# Designing a minibinder for a bacterial Dabb family protein

The binder covers a mostly helical surface of this Dabb family protein, where small hydrophobic side chains lie among arginines and a lysine, with acidic residues to one side. All structures and binding effects described here are computed, not measured.

Target sequence: MLAEIGRSRITARADPLGSPAMVRHILLLQQRPDATAEEIDACRDGLASLVGPIPGLLDCHWGANVAPVERRDGFTHGFSMDFTDRASLEAYGPHPQHRVVAAKVRATFERVVVFDFEL

Starting minibinder, 93 residues: GEEEKRRRKARLIEGYLGLFVEALREGLTRRAVERLERRVRAHARAEGLSEARARRIIRLMRAVIEDRRDYRTGAEETLALLRDALARSDSVQ

Co-folded model of the target and the binder:
């Protein structure tokens, strides 16, 4: 399991000639108690729509939490995004299209945890 | 039909933006934001929107206020972001 996780993106890792490492950007999200399915789906669709227009954003994977309830710590949803390098992730934050979607996420989810790591 | 829905949504968005502009001119202080929230609820109620929809609009406005703080954006950029967010929201109607 751990070895497979460490090797899942071998083709996307930095090469020995000094290319920057890819970054995986992970968010865990806890929905507001009165968030509607429509609001949650709009966040999912909005995040997915950022793949293409935003340079260096390679993919986005979204899902409802399927872990046993006692392991969820209240998080209801999550997503991951892979970026070409740290610079691409840093440019993503202030990107206008991301900020519109981020505002909807902030309006729909009451708690967010971010975990970023290099591949 | 669909054209009438689009015109109503556009009118509602302009109303919310006008209220937000007034709060922005007051400096988005705690008092200004509290007054904004009351005005948004009143505007939504006058247009027949539920309290739940008014709450969602208010949450969106608060998120935009946070974005402005985070990125130190000017008034025009802040309003453009709110307009975009409202246009994409089903809660406006």
């Amino acid at each position: 399991m751990l070895a497979e996780i460490g090797r899942s993106r071998i083709t996307a890792r930095a090469d020995p000639l000094g290319s920057p490492a890819m970054v995986r950007h992970i968010l865990l999200l806890q929905q507001r108690p009165d968030a509607t399915a429509e609001e949650i789906d709009a966040c999912r669709d909005g995040l997915a729509s950022l793949v293409g227009p935003i340079p260096g954003l390679l993919d986005c994977h979204w899902g409802a939490n399927v872990a046993p309830v006692e392991r969820r710590d209240g998080f209801t949803h999550g997503f991951s995004m892979d970026f070409t390098d740290r610079a691409s992730l840093e440019a993503y934050g202030p990107h206008p299209q991301h900020r519109v979607v981020a505002a909807k996420v902030r309006a729909t989810f009451e708690r967010v945890v971010v975990f970023d790591f290099e591949l | 039909g669909e054209e009438e829905k689009r015109r109503r949504k556009a009118r509602l968005i302009e109303g919310y933006l006008g209220l937000f502009v007034e709060a922005l001119r007051e400096g988005l202080t705690r008092r200004a934001v509290e007054r904004l929230e009351r005005r948004v609820r009143a505007h939504a109620r006058a247009e027949g929107l539920s309290e739940a929809r008014a709450r969602r609009i208010i949450r969106l406005m608060r998120a935009v206020i946070e974005d402005r703080r985070d990125y130190r954006t000017g008034a025009e950029e802040t309003l453009a972001l709110l307009r975009d967010a409202l246009a994409r929201s089903d809660s406006v109607q």

The binder meets this surface mainly through helices 3 and 4. Each mutant is made from, and compared with, the best design so far, called the working design. Residues belong to the binder unless marked as the target's.

## 1. R56E, R59K, L60Y

What do these three mutations in helix 3 do?

Result: They are predicted to diminish binding sharply, leaving no reliable pose. Originally, Arg56 pairs with target Glu39, Arg59 pairs with target Asp34, and Leu60 packs against target Ala103, Lys104 and Ala107. Charge repulsion at Glu56 or crowding by Tyr60 could be responsible.

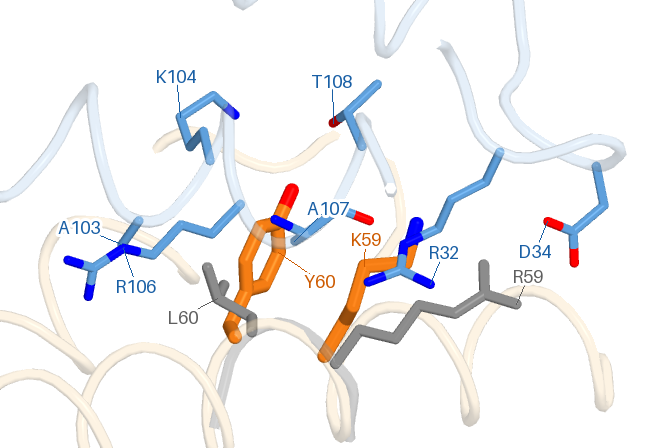
R59K and L60Y overlaid on the earlier pose near target Asp34, Ala103 and Ala107, with old side chains gray, new ones orange and target residues blue. Throughout, dashed lines are the polar contacts of just the one model drawn; only those that persist from model to model count as bonds in the text.

## 2. A63G, D70S, L81I

How does this set, spanning helices 3 and 4, fare?

Result: It underperforms badly in silico and cannot be placed confidently. In the working design, Ala63 touches target Ala103 and Arg106, Asp70 pairs with that arginine, and Leu81 rests against target Arg99. Glycine may loosen the helix and serine gives up a charge, but neither effect is isolated.

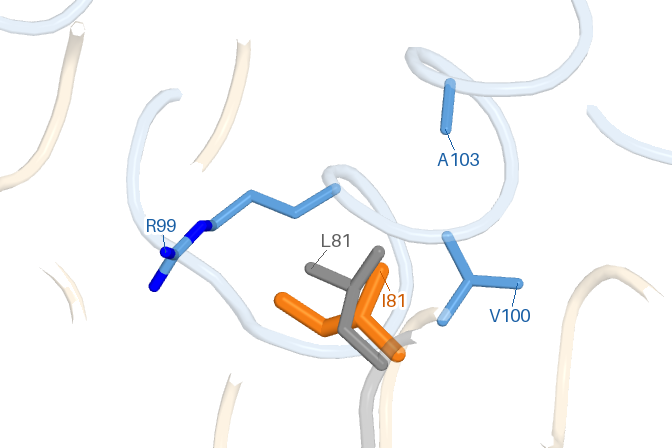
L81I beside target Arg99, Val100 and Ala103.

## 3. R56Q

What happens when this helix 3 arginine becomes neutral?

Result: The calculation favors it, and it becomes the working design. Gln56 still packs against target Glu39, with a hydrogen bond replacing the salt bridge, while Arg88 loses its packing on target Val100. Shedding a positive charge may help against a largely basic surface.

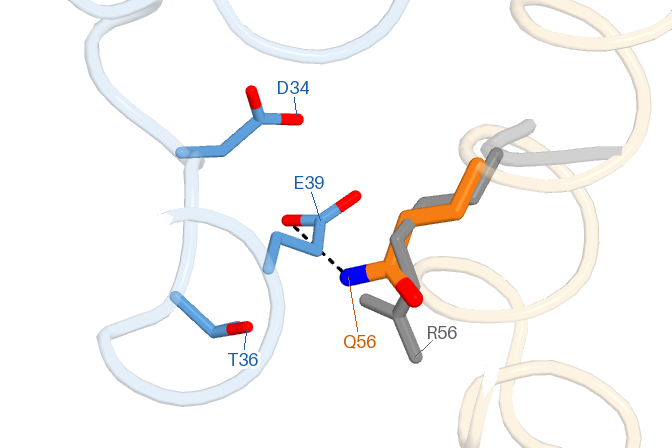
R56Q near target Asp34, Thr36 and Glu39.

## 4. G74A

Does an added methyl group matter in the loop between helices 3 and 4?

Result: The predicted loss is large, with no dependable pose. Gly74 has no lasting target contact, so the turn may need a backbone shape that glycine adopts more easily than alanine.

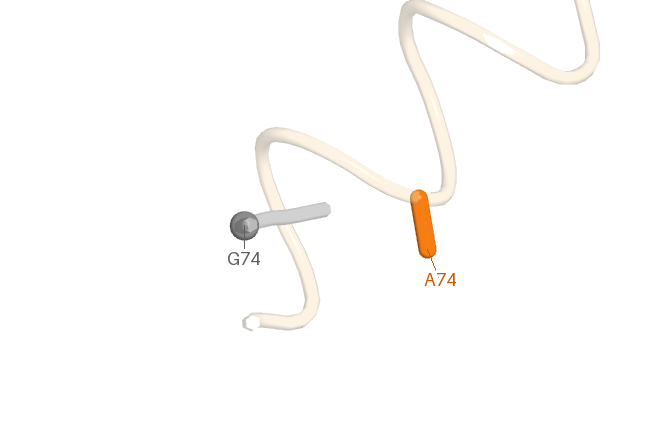
G74A overlaid on the earlier pose, with no target residue close enough to draw.

## 5. Q56E, R59I, E66L

How does helix 3 take a new acid and two hydrophobic residues?

Result: The mutant is strongly disfavored by the calculation, and its placement is uncertain. Glu56 would put a negative charge where Gln56 hydrogen-bonds to target Glu39, and Ile59 cannot pair with target Asp34. Glu66 only grazes target Arg106 to begin with. The causes cannot be separated.

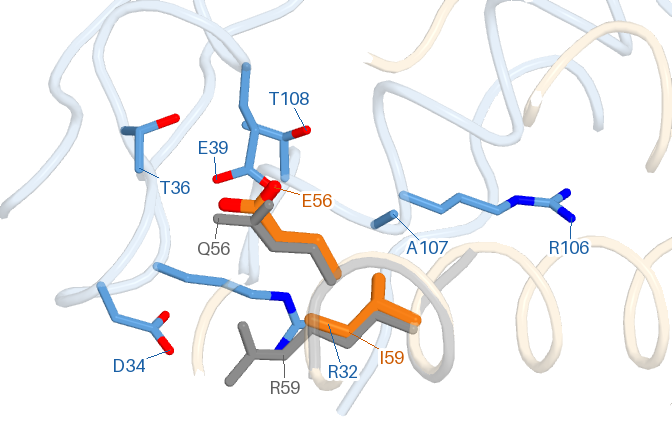
R59I and Q56E overlaid on the earlier pose near target Arg32, Asp34 and Glu39.

## 6. E66D, R69E, S91E

What follows from acids at two helix 3 sites and in the tail?

Result: Together they are predicted to boost binding, and all three enter the working design. Ser91 only brushes target Glu39, whereas Glu91 forms a salt bridge with target Lys104 despite lying near that acid. Ser89 gains a hydrogen bond to the same lysine, while Arg55 loses its bridge to target Asp34. Asp66 still grazes target Arg106, and position 69 has no steady contact. Added negative charge may suit this surface.

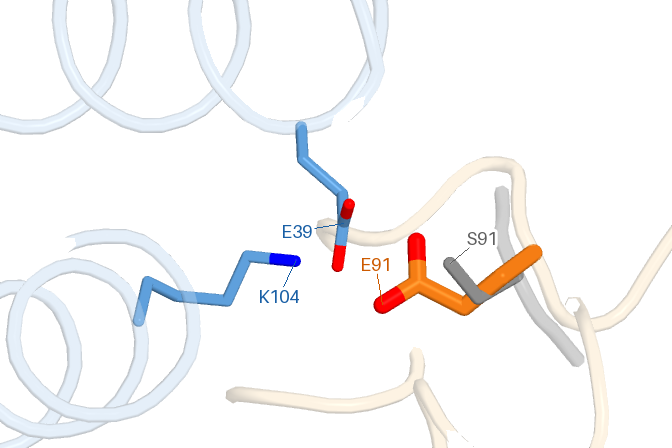
S91E with target Glu39 and Lys104.

## 7. R59S, E77G, R88E

What if helices 3 and 4 lose two charges and have another reversed?

Result: Predicted binding is essentially unchanged, so the working design stays. Ser59 still touches target Ala107 but leaves Arg32 and Asp34, and Gly77 drops the salt bridge to target Arg99. Glu88 pairs with target Lys104, which Ser89 and Glu91 release. Arg55 regains target Asp34 and Thr73 hydrogen-bonds to target Arg99, so gains may offset losses.

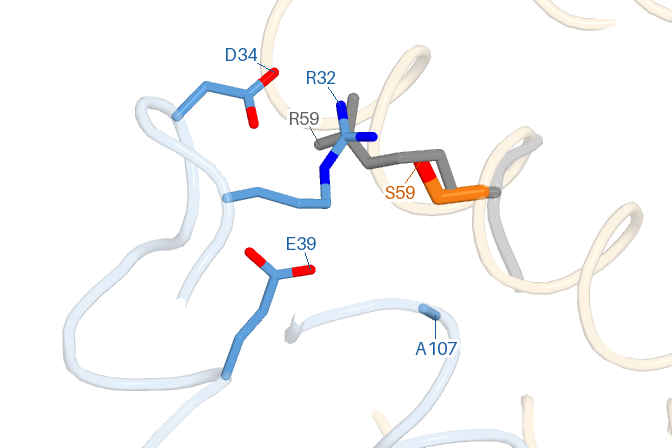
R59S near target Arg32, Asp34 and Ala107.

## 8. G15E, T29D, R88L

How do acids in helix 1 and a loop combine with leucine in helix 4?

Result: This mutant outperforms the working design in silico and replaces it. Arg88 only skims the target, whereas Leu88 packs against target Val100 and Lys104, and Arg55 recovers its bridge to target Asp34. Leucine plausibly suits the valine and the lysine's hydrocarbon stem. Positions 15 and 29 make no steady contact but may contribute through charge or fold stability.

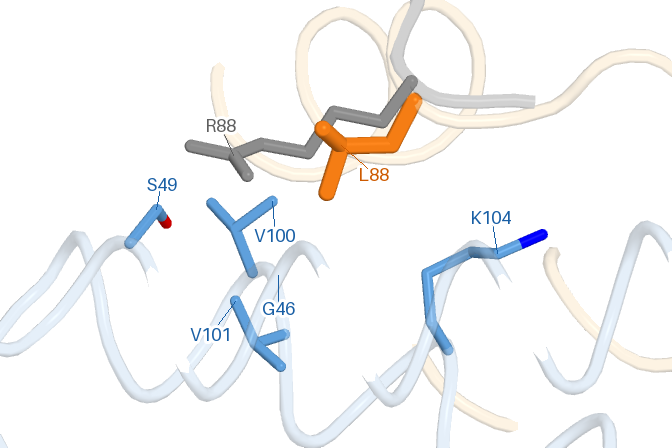
R88L beside target Val100, Val101 and Lys104.

## 9. A46R, Y71P, L88R

What is the effect of these mutations across helices 2, 3 and 4?

Result: A large predicted loss follows, with no trustworthy pose. Tyr71 normally hydrogen-bonds to the backbone of target Gly93 and packs against Gly93, Pro94 and Arg99. Proline cannot reproduce this and may distort the helix. The packing leucine at 88 also goes, although earlier designs tolerate arginine there. Ala46 has no steady target contact.

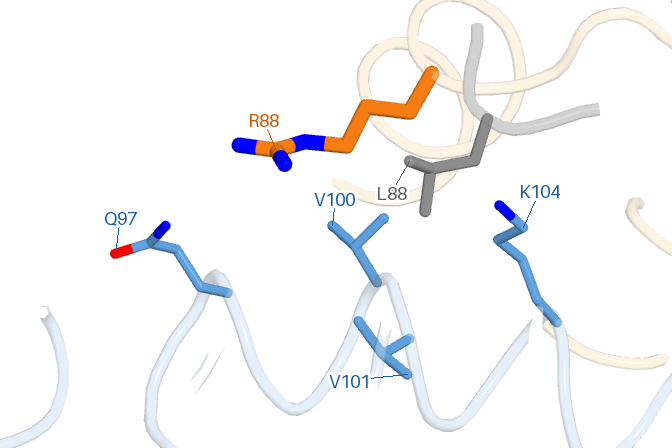
L88R near target Val100, Val101 and Lys104.

## 10. R68I

Can isoleucine stand in for this helix 3 arginine?

Result: The calculation strongly disfavors it. Neither residue holds a target contact. Asp67 loses packing on target Arg99 while Thr73 gains a hydrogen bond to it, shifts that hardly explain so large an effect.

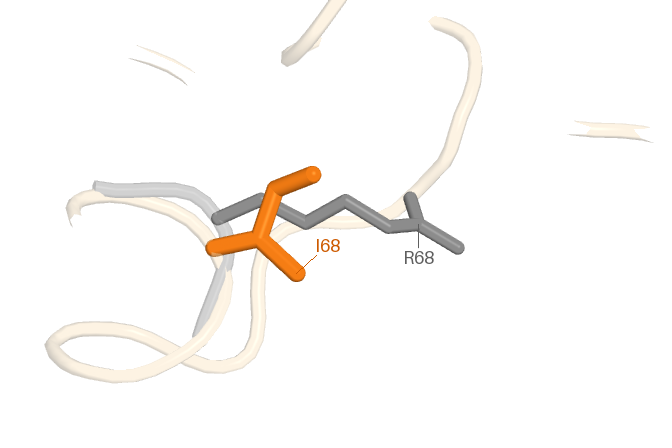
R68I, with no target residue within drawing range.

## 11. Y16F, H43L, L79R

How do these mutations in helices 1, 2 and 4 perform?

Result: They are predicted to diminish binding greatly. None contacts the target steadily, yet the pose shifts. Arg55, Gln56 and Leu60 lose interactions with target Asp34, Glu39 and Ala103, respectively, while new ones form with target Arg106 and Val100. Altered packing within the binder is a possible cause.

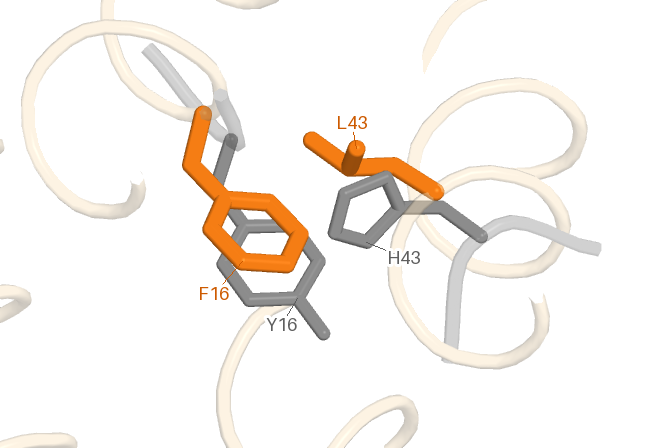
Y16F and H43L, with no target residue near enough to show.

## 12. L60Y, D66A, T73L

What comes of changing two helix 3 residues and one in the following loop?

Result: The mutant underperforms severely in silico, without a credible pose. Asp66 and Thr73 only brush target Arg106 and Arg99, whereas Leu60 sits against target Ala103, Lys104 and Ala107. Tyrosine may be too bulky there, as in mutant 1, though it is never tested alone.

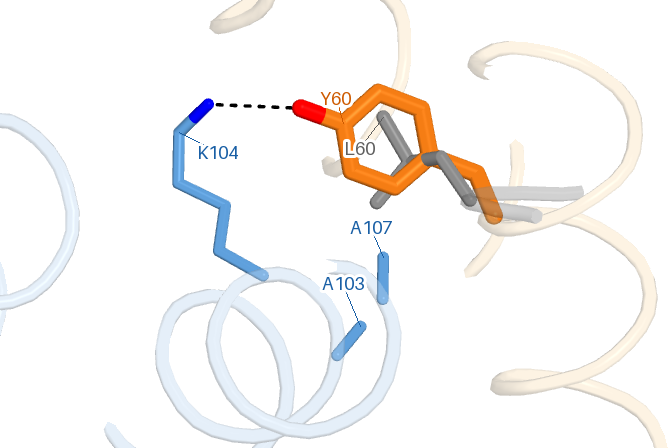
L60Y beside target Ala103, Lys104 and Ala107.

## 13. A63Q, D70P, E77R

How do these substitutions in helices 3 and 4 turn out?

Result: They bring a steep predicted loss, and the pose becomes unreliable. Gln63 adds bulk where alanine meets target Ala103 and Arg106. Pro70 removes the acid paired with that arginine, and Arg77 puts a positive charge where glutamate pairs with target Arg99. Any of these could contribute.

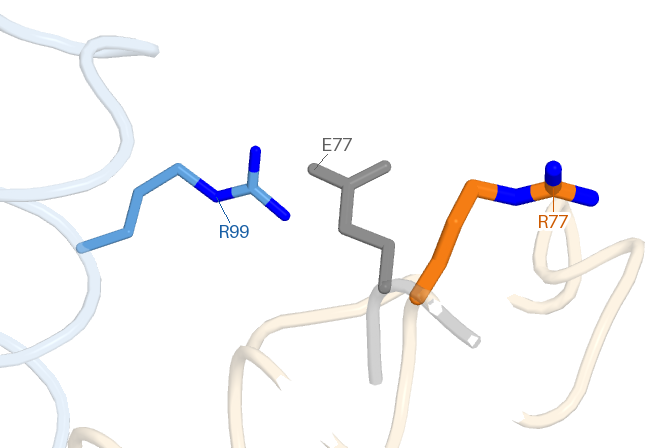
E77R overlaid on the earlier pose beside target Arg99.

## 14. D66T, L81M, L88M

What do a threonine in helix 3 and two methionines in helix 4 change?

Result: The calculation sees little difference, and they are not adopted. Met81 keeps leucine's packing on target Arg99 and Val100, while Met88 keeps target Lys104 and trades Val100 for Val101. Thr66 loses a marginal contact with target Arg106, and Asp70 loses its bridge to it. Flexible methionine seems an adequate substitute for leucine.

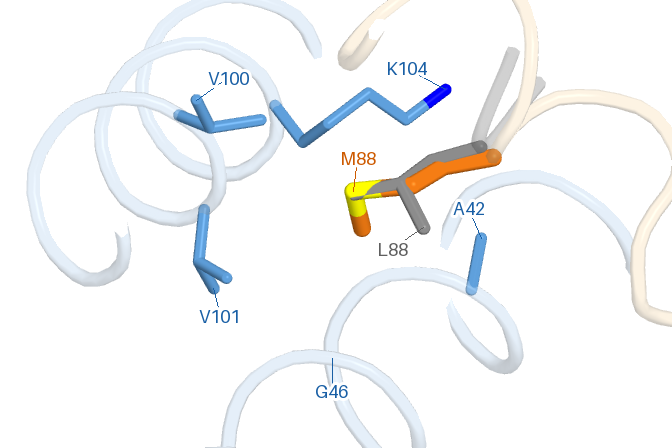
L88M near target Val100, Val101 and Lys104.

## 15. G18E

Does a further acid in helix 1 alter the prediction?

Result: It performs about equally in silico and is set aside. Neither residue engages the target, and extra negative charge evidently does not help everywhere.

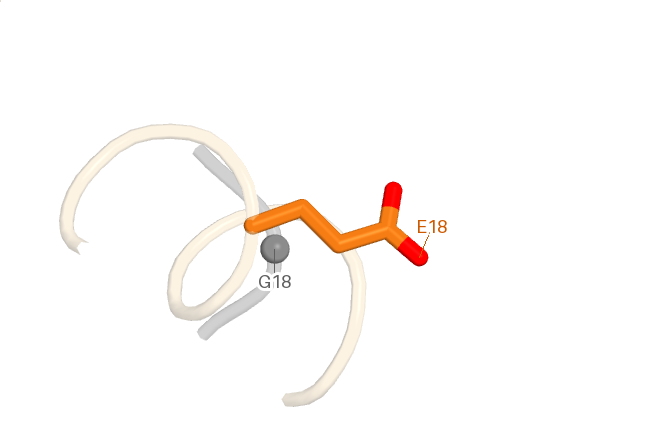
G18E, with no target residue close enough to draw.

## 16. R59K, D67E, E77Q

How do three conservative swaps in helices 3 and 4 fare?

Result: They are heavily disfavored by the calculation. Lys59 pairs with target Asp34 and Glu39 but gives up arginine's packing on target Arg32 and Ala107, and Gln56 loses its hydrogen bond to target Glu39. Glu67 bridges target Arg106 as well as Arg99, while Gln77 lets go of the latter. Mutant 7 tolerates lost contacts at 59 and 77, so these changes do not clearly explain the drop.

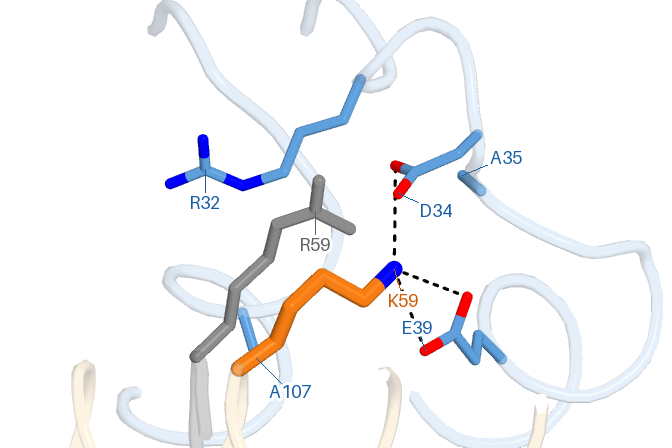
R59K near target Arg32, Asp34 and Glu39.

## 17. E76R

What does this charge reversal in helix 4 do?

Result: Predicted binding holds about level, and the working design is retained. Neither side chain makes steady target contact, which probably explains the tolerance.

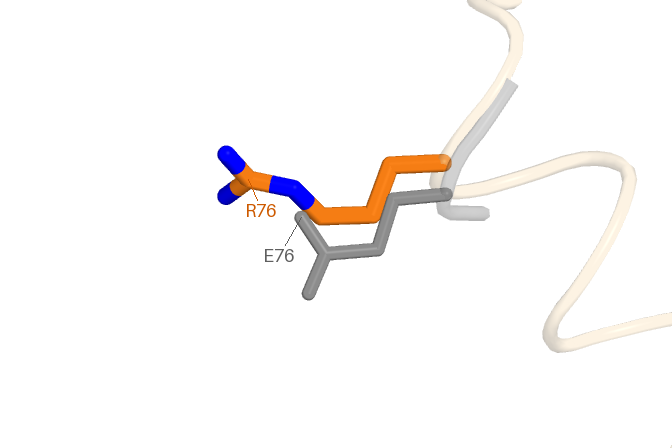
E76R, with no target residue within drawing range.

## What this target wants from a binder

Mutant 8 is the best design overall, carrying G15E, T29D, R56Q, E66D, R69E, R88L and S91E. It far outperforms the start in silico, with a confidently predicted interface.

Final sequence: GEEEKRRRKARLIEEYLGLFVEALREGLDRRAVERLERRVRAHARAEGLSEARARQIIRLMRAVIDDREDYRTGAEETLALLRDALALSDEVQ

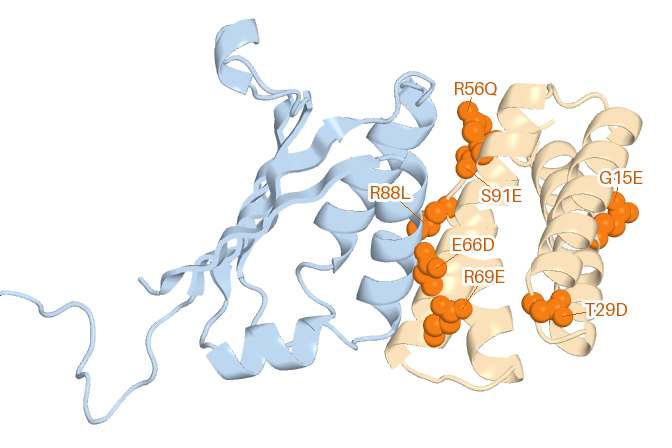
The final complex, with the target pale blue, the binder pale orange and side chains that differ from the start as orange spheres.

The predictions favor a hydrophobic center: Leu60 and small Ala63 against the target's Ala103 region, and leucine or methionine at 81 and 88 around target Val100. Asp84 also packs on that valine, and Tyr71 meets target Gly93 and Pro94.

Polar partners surround this center. Asp67 and Glu77 pair with target Arg99, Asp70 with target Arg106, and Arg55 and Arg59 with target Asp34, though several of these bridges appear dispensable. Ser89 hydrogen-bonds to target Lys104. Opposite target Glu39, neutral Gln56 is preferred to arginine, the only gain traced to a single mutation.

The calculations argue against G74A and R68I, even though neither site holds a target contact. Glu56, Tyr60, glycine or glutamine at 63, and proline at 70 or 71 also look best avoided, although each appears only alongside other mutations.